Scientist: The target is 8-oxo-dGTP diphosphatase: MAMIKVTCGIIVNDEDKVFLCRRNPEKSMGGYWEFPGGKVEEGESYEECLKRELLEELDMDVRVKDHFITVQHDYGTFEIELIAFICHFQTSSFALMDHDRYEWVKVSNLLDKELAPADVPIWNSLIARVS

The starting minibinder is: NIYAEMKLSPEEQAKYVESLALQVDSRGAHFRLGQIYEKYKALGNLTKEENREMVDELLEVVAQ

Predicted complex (target, then binder):
Amino acid sequence: MAMIKVTCGIIVNDEDKVFLCRRNPEKSMGGYWEFPGGKVEEGESYEECLKRELLEELDMDVRVKDHFITVQHDYGTFEIELIAFICHFQTSSFALMDHDRYEWVKVSNLLDKELAPADVPIWNSLIARVS
Amino acid sequence: NIYAEMKLSPEEQAKYVESLALQVDSRGAHFRLGQIYEKYKALGNLTKEENREMVDELLEVVAQ
């Protein structure tokens, strides 16, 4: 049974808001919001993967900080290990390569967005630690 | 697609979905493949038509 490692960024800006982006409606799980990131490639550290994915998807530069949480998702015949890091935002043109919307959200506010199911545990853990 | 025309055992179905999951790079695609696998696994032994439907749904995810 395959284990697929995926990193994502909990990207925080100077206003202490967290970045979420919405998957392109034309793609699988279109319209769901997520913490951006991607699959770890062979020979890559988690930090290298996250920086690469954010640059490719959003033209975004971040400072990768602490590991926050790792969540296991068992899909029966394969498993995803979703590894979330706190990141500090530096710059971005917000060129959306795989997403069609983004928003900076306050963790203390009710989320008015539907998160991808894989990301829900990350959000729930985040609100529990900052509320 | 040859898999759409086959009779896949439960073990063969699982290996096929695993192989597709290794080909895609998004969490949305991975989640959707998992949903489809669970849906058809719940039916037990698939008819030829059900197998074709499963493969078509899987390939739709991969094509995106």
């Amino acid at each position: 049974m395959a284990m697929i490692k995926v990193t994502c960024g909990i990207i925080v800006n100077d206003e202490d808001k967290v970045f979420l982006c919405r998957r392109n409606p034309e793609k699988s799980m279109g319209g769901y919001w997520e913490f951006p990131g991607g699959k770890v490639e062979e020979g890559e550290s988690y930090e290298e993967c996250l920086k690469r994915e954010l640059l490719e998807e959003l033209d975004m530069d971040v400072r990768v900080k602490d590991h926050f949480i790792t969540v296991q998702h068992d899909y029966g015949t394969f498993e995803i290990e979703l590894i979330a890091f706190i990141c500090h935002f530096q710059t971005s043109s917000f060129a959306l390569m795989d997403h069609d919307r983004y928003e900076w959200v306050k963790v203390s506010n009710l989320l008015d967005k539907e998160l991808a199911p894989a990301d829900v545990p990350i959000w729930n853990s985040l609100i529990a630690r900052v509320s | 697609n040859i898999y759409a025309e086959m009779k896949l055992s439960p073990e063969e179905q699982a290996k096929y979905v695993e192989s597709l999951a290794l080909q895609v790079d998004s969490r949305g695609a991975h989640f959707r493949l998992g949903q489809i696998y669970e849906k058809y696994k719940a039916l037990g032994n698939l008819t030829k038509e059900e197998n074709r439907e499963m493969v078509d749904e899987l390939l739709e995810v991969v094509a995106q």

Colleague: All structures and effects on binding here are computed predictions, not measurements.

Scientist: I need a binder at least as good as the starting one. Does R27M clear that bar?

Colleague: No, its predicted binding falls short. Arg27, in the binder's second helix, forms salt bridges with target Glu34 and Asp119, hydrogen-bonds to the Phe35 backbone, and lies against Val6 and Leu82. With methionine, no reliable placement emerges, plausibly because a neutral side chain cannot pair with those acids. The starting design stays as the parent, the design we build on.

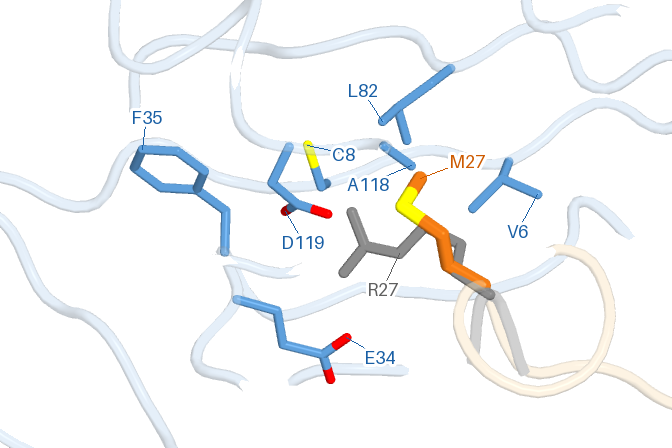
R27M overlaid on the parent's pose, with the old side chain gray, the new one orange, and target residues including Glu34, Phe35 and Asp119 blue. These views use one predicted model apiece and draw its polar contacts as dashes; the text follows the consensus of the predictions, so the two can differ.

Scientist: What would you expect from H30Y?

Colleague: Expect much stronger binding, so this becomes the parent. In the second helix, tyrosine keeps histidine's contacts with target Ile4, Phe78 and Ile80 and also reaches Tyr75. The larger ring probably fills this hydrophobic patch better. Binder Asp25 also gains a hydrogen bond to the backbone of target Lys39.

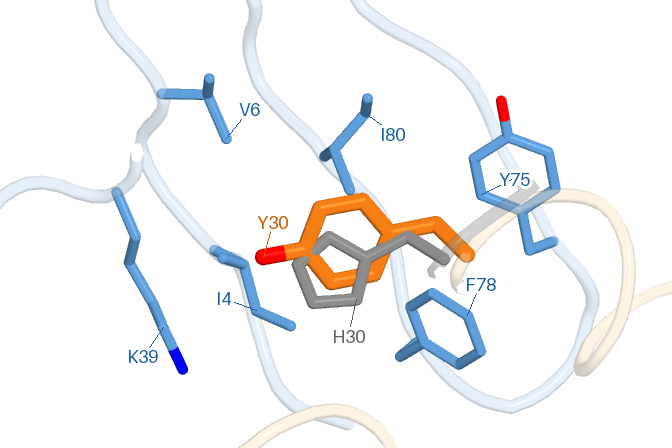
H30Y beside target Ile4, Tyr75, Phe78 and Ile80.

Scientist: What is your verdict on L33I?

Colleague: Unfavourable; predicted binding goes down. Both side chains meet target Phe78 from the second helix, so the contacts alone don't explain it.

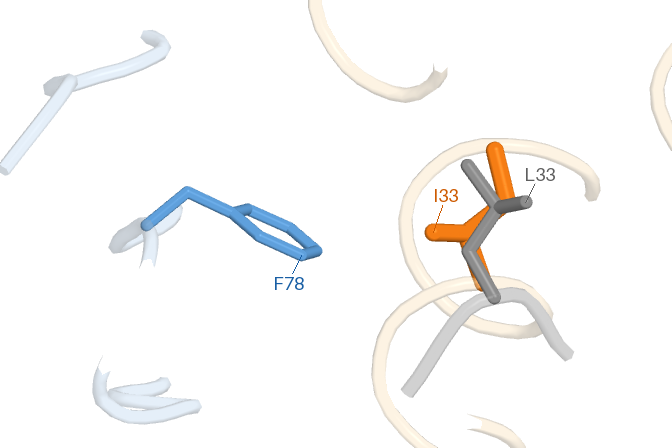
L33I beside target Phe78.

Scientist: Does Y30F bind more tightly or more loosely than the parent?

Colleague: More loosely, by prediction. Phenylalanine touches the same target residues, but binder Asp25 loses its hydrogen bond to target Lys39. Tyrosine's hydroxyl seems to matter, though it has no evident bonding partner.

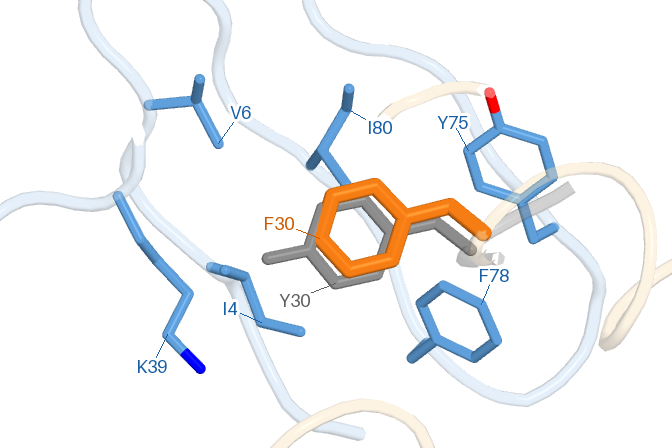
Y30F among target Ile4, Lys39, Tyr75, Phe78 and Ile80.

Scientist: Up, down or flat: how does R27A affect binding?

Colleague: Sharply down in the prediction, with no dependable bound arrangement. Alanine has neither the reach nor the charge to replace arginine's salt bridges to target Glu34 and Asp119.

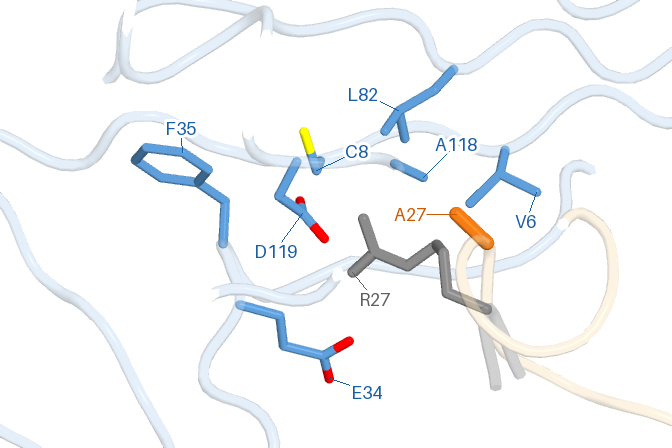
R27A with target Glu34, Phe35, Leu82 and Asp119.

Scientist: Does Y30L together with E60R gain or lose affinity?

Colleague: It loses a great deal of predicted affinity. Leucine keeps target Ile4 and Phe78 but gives up Tyr75 and Ile80. In the binder's third helix, Glu60 only grazes target Ser28, and arginine finds no lasting partner. The lost ring is a plausible cause, but this step cannot separate the edits.

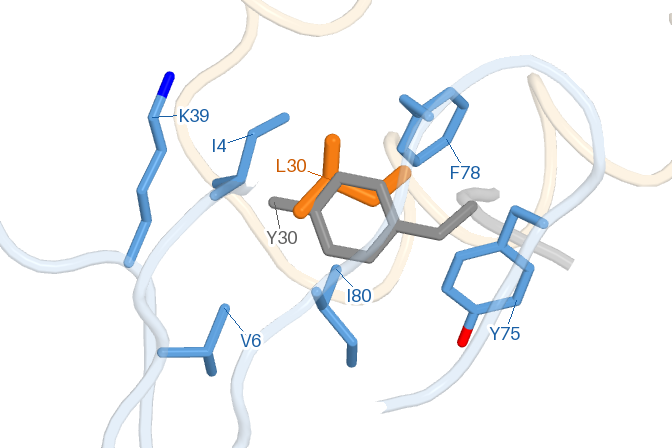
Y30L with target Ile4, Tyr75, Phe78 and Ile80.

Scientist: Is Y30F with E38L at least as good as the parent?

Colleague: No, it is predicted to fall far short. Phenylalanine again retains tyrosine's neighbours. Binder Glu38, in the second helix, brushes target Gly76, while leucine makes no consistent contact. The drop exceeds that of Y30F alone, suggesting that E38L adds a cost the contacts don't explain.

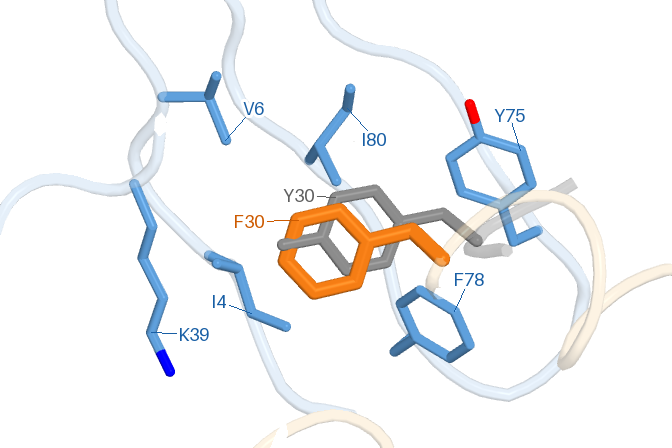
Y30F near target Ile4, Tyr75, Phe78 and Ile80.

Scientist: What should I expect from L33E?

Colleague: Expect much weaker binding. Leucine's contact with target Phe78 gives way to an uncertain complex, perhaps because a charged carboxylate is costly to bury against an aromatic ring.

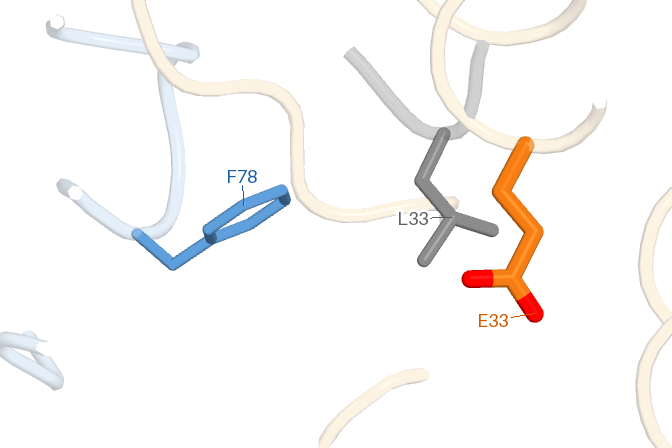
L33E overlaid on the parent's pose, beside target Phe78.

Scientist: How do you judge L33Y?

Colleague: Very unfavourable; modelled binding drops steeply, and the binder cannot be placed with confidence. Tyrosine may be too bulky for the space leucine occupies beside target Phe78.

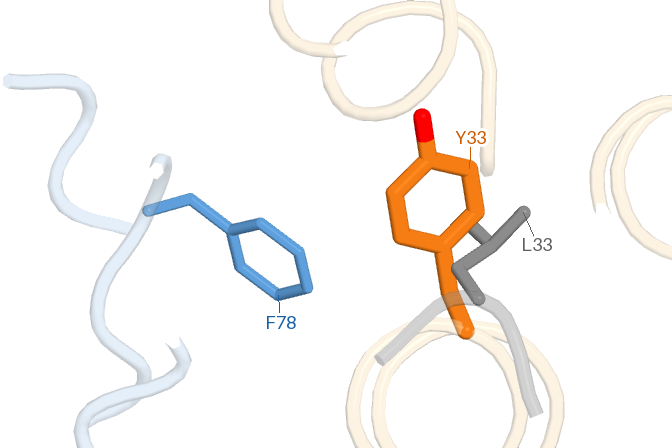
L33Y next to target Phe78.

Scientist: Is binding tighter or looser with R27P?

Colleague: Far looser, as computed, with no trustworthy placement. Proline removes the charge that pairs with target Glu34 and Asp119, and it may also distort the local backbone.

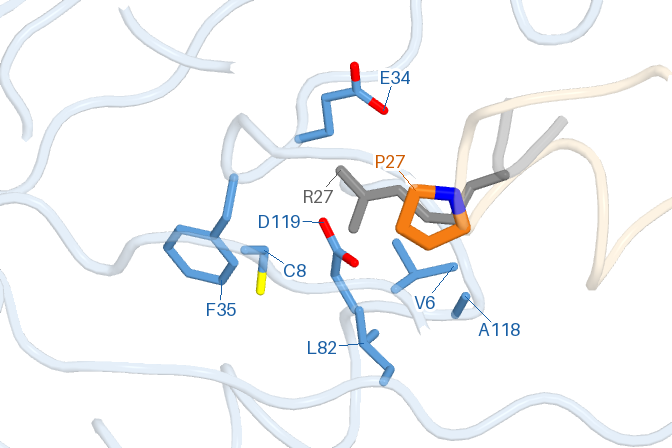
R27P with target Glu34, Phe35, Leu82 and Asp119.

Scientist: Up, down or flat for D25L?

Colleague: Predicted binding goes far down. Asp25, in a binder loop, rests against target Lys39 and hydrogen-bonds to its backbone, whereas leucine holds no stable contact. Binder Tyr30 also loses target Tyr75. Aspartate's polar grip apparently outweighs any repulsion from nearby target Glu53.

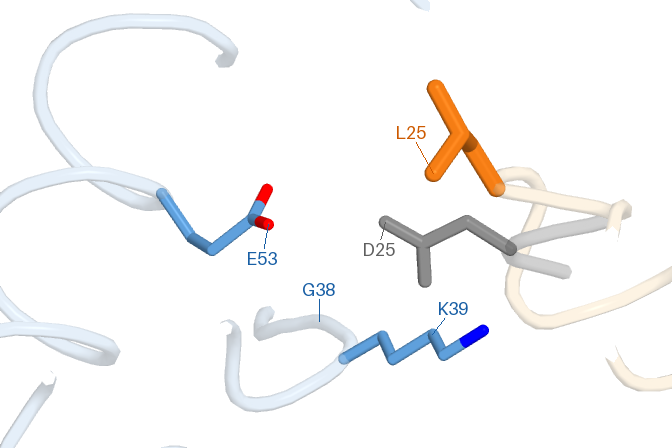
D25L beside target Gly38, Lys39 and Glu53.

Scientist: Does R27W gain or lose affinity?

Colleague: It loses heavily in the prediction, and its position on the target is unresolved. Bulk seems no substitute for arginine's charge between target Glu34 and Asp119.

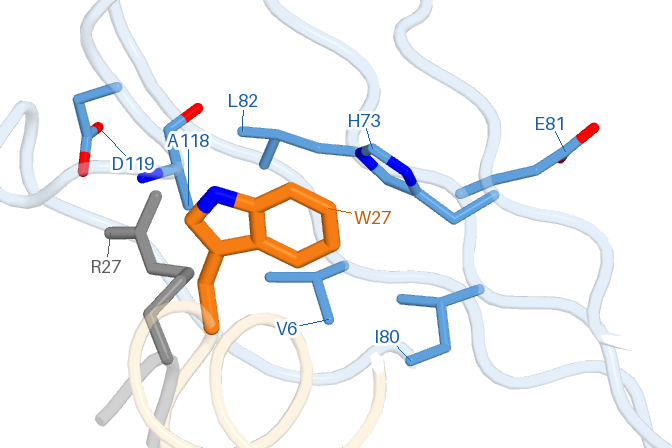
R27W with target Val6, Ile80, Leu82 and Asp119.

Scientist: Does Y30I meet the parent's standard?

Colleague: No, computed binding falls well below it, with no convincing bound structure. A short, branched side chain probably cannot span target Ile4, Tyr75, Phe78 and Ile80 as tyrosine does.

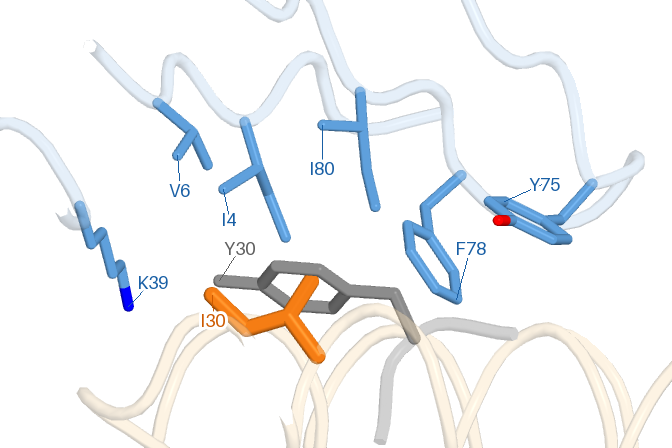
Y30I among target Ile4, Tyr75, Phe78 and Ile80.

Scientist: What would you expect with A14Y?

Colleague: Expect stronger binding, so it joins H30Y in the parent. Ala14, in the binder's first helix, hydrogen-bonds through its backbone to target Thr77. Tyrosine instead lies against that threonine, and the backbone of binder Glu18 now bonds to it. The added surface may explain the gain, although binder Val17 loses target Phe78.

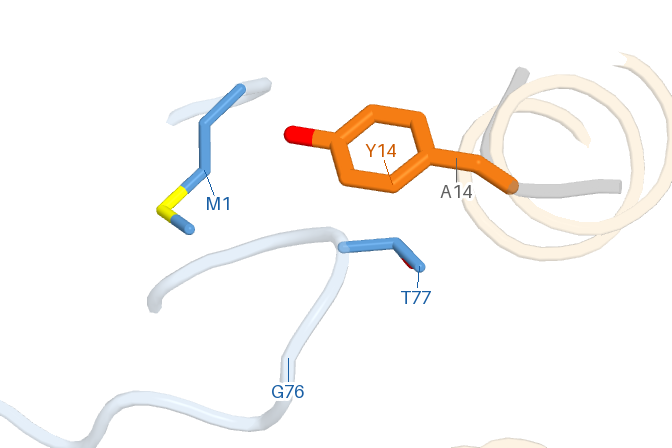
A14Y beside target Met1, Gly76 and Thr77.

Scientist: Your verdict on Q13R with E38Q?

Colleague: Favourable; predicted binding goes up, and both edits enter the parent. Binder position 13, in the first helix, has no persistent target contact before or after. Binder Gln38 skims target Tyr75 as well as the Gly76 that glutamate brushes. Such faint contacts hardly explain the gain, and neither edit can take sole credit.

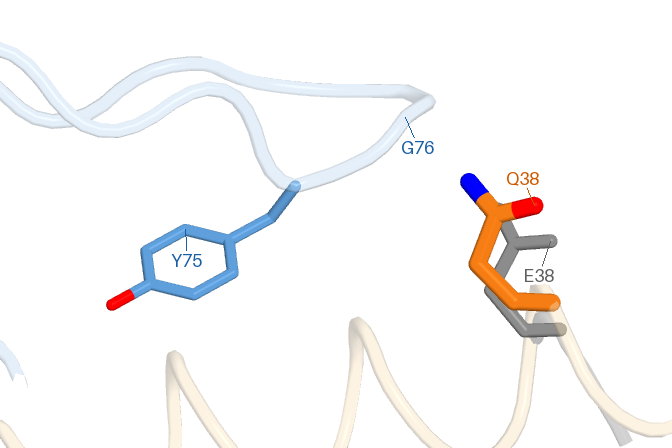
E38Q beside target Tyr75 and Gly76.

Scientist: On this parent, does R27M bind more tightly or more loosely?

Colleague: More loosely, the prediction says. Methionine settles against target Val6 and Ile80, but lacks arginine's salt bridges, its bond to target Phe35 and its packing with Tyr32, Glu34, Leu82 and Ala116. Hydrophobic contact apparently cannot repay that loss.

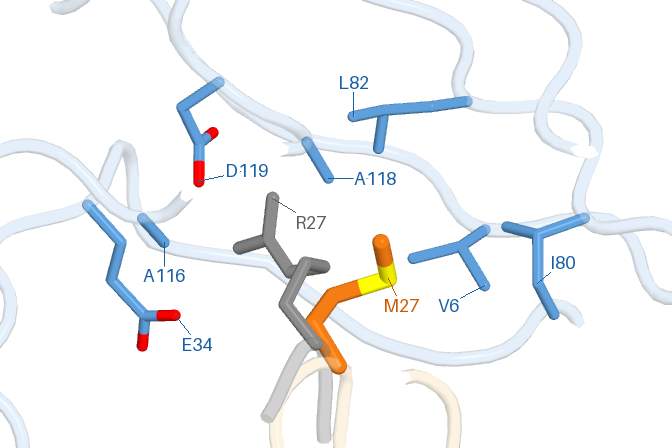
R27M with target Val6, Glu34, Ile80 and Asp119.

Scientist: Up, down or flat for R27M plus L33I?

Colleague: Down, as modelled. Methionine again trades the salt bridges for target Val6 and Ile80, while isoleucine keeps leucine's contact with target Phe78. Each edit lowers predicted binding separately, and pairing them brings no rescue.

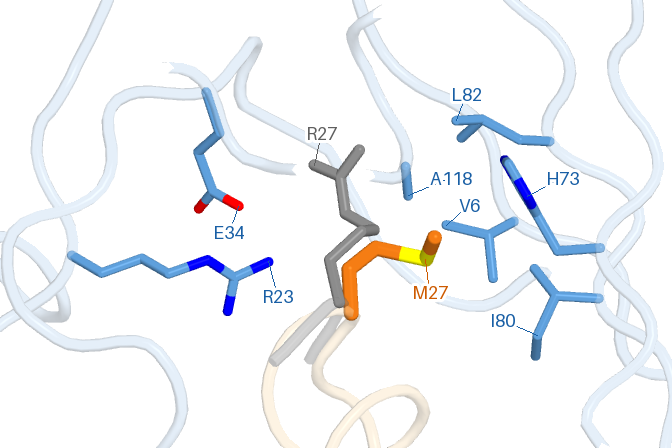
R27M among target Val6, Arg23, Glu34 and Ile80.

Scientist: Does D25P gain or lose affinity?

Colleague: It loses much of its predicted affinity. Proline gives up aspartate's contacts with target Gly38 and Lys39, and binder Val24 loses its backbone hydrogen bond to Lys39 too. As with leucine, the likely cost is a loop less well anchored to the target.

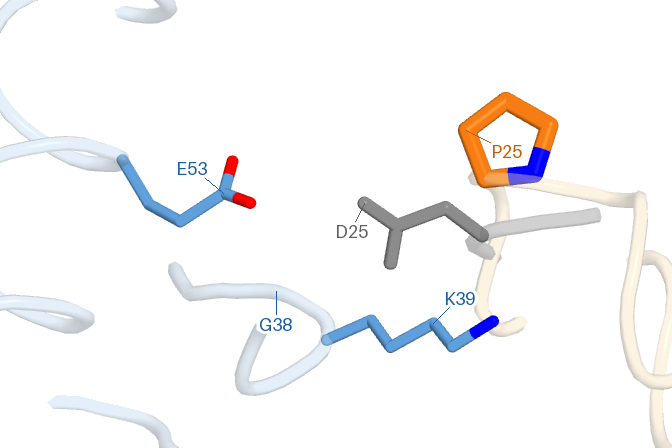
D25P beside target Gly38, Lys39 and Glu53.

Scientist: Which design comes out best overall?

Colleague: The one carrying Q13R, A14Y, H30Y and E38Q. Its interface is modelled with confidence, and it is predicted to bind far better than the start.

Its sequence is: NIYAEMKLSPEERYKYVESLALQVDSRGAYFRLGQIYQKYKALGNLTKEENREMVDELLEVVAQ

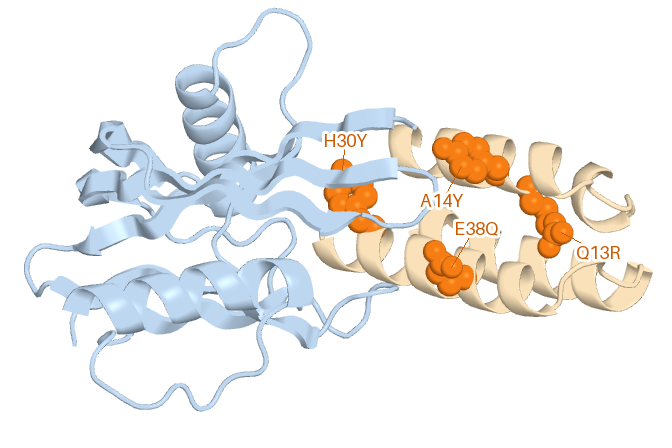
The final complex, with the target pale blue, the binder pale orange and the side chains changed by Q13R, A14Y, H30Y and E38Q as orange spheres.

Scientist: So what does this target want from a binder?

Colleague: The predictions favour a charged anchor beside well-fitted hydrophobic packing. Binder Arg27 supplies the long, positive side chain for target Glu34 and Asp119. Binder Tyr30 covers target Ile4, Tyr75, Phe78 and Ile80, binder Leu33 fits against target Phe78, and binder Asp25 ties the loop to the backbone of target Lys39. At the edge, they favour binder Tyr14 against target Thr77, and binder Arg13 and Gln38 as a pair.

On the binder, they argue against neutral replacements at 27, leucine or proline at 25, and aliphatic side chains at 30, as well as an acid or a bulky ring at 33. Even Y30F and L33I, which keep the same target neighbours, lower predicted binding, so preserving a contact is not enough: the predictions favour tyrosine and leucine specifically.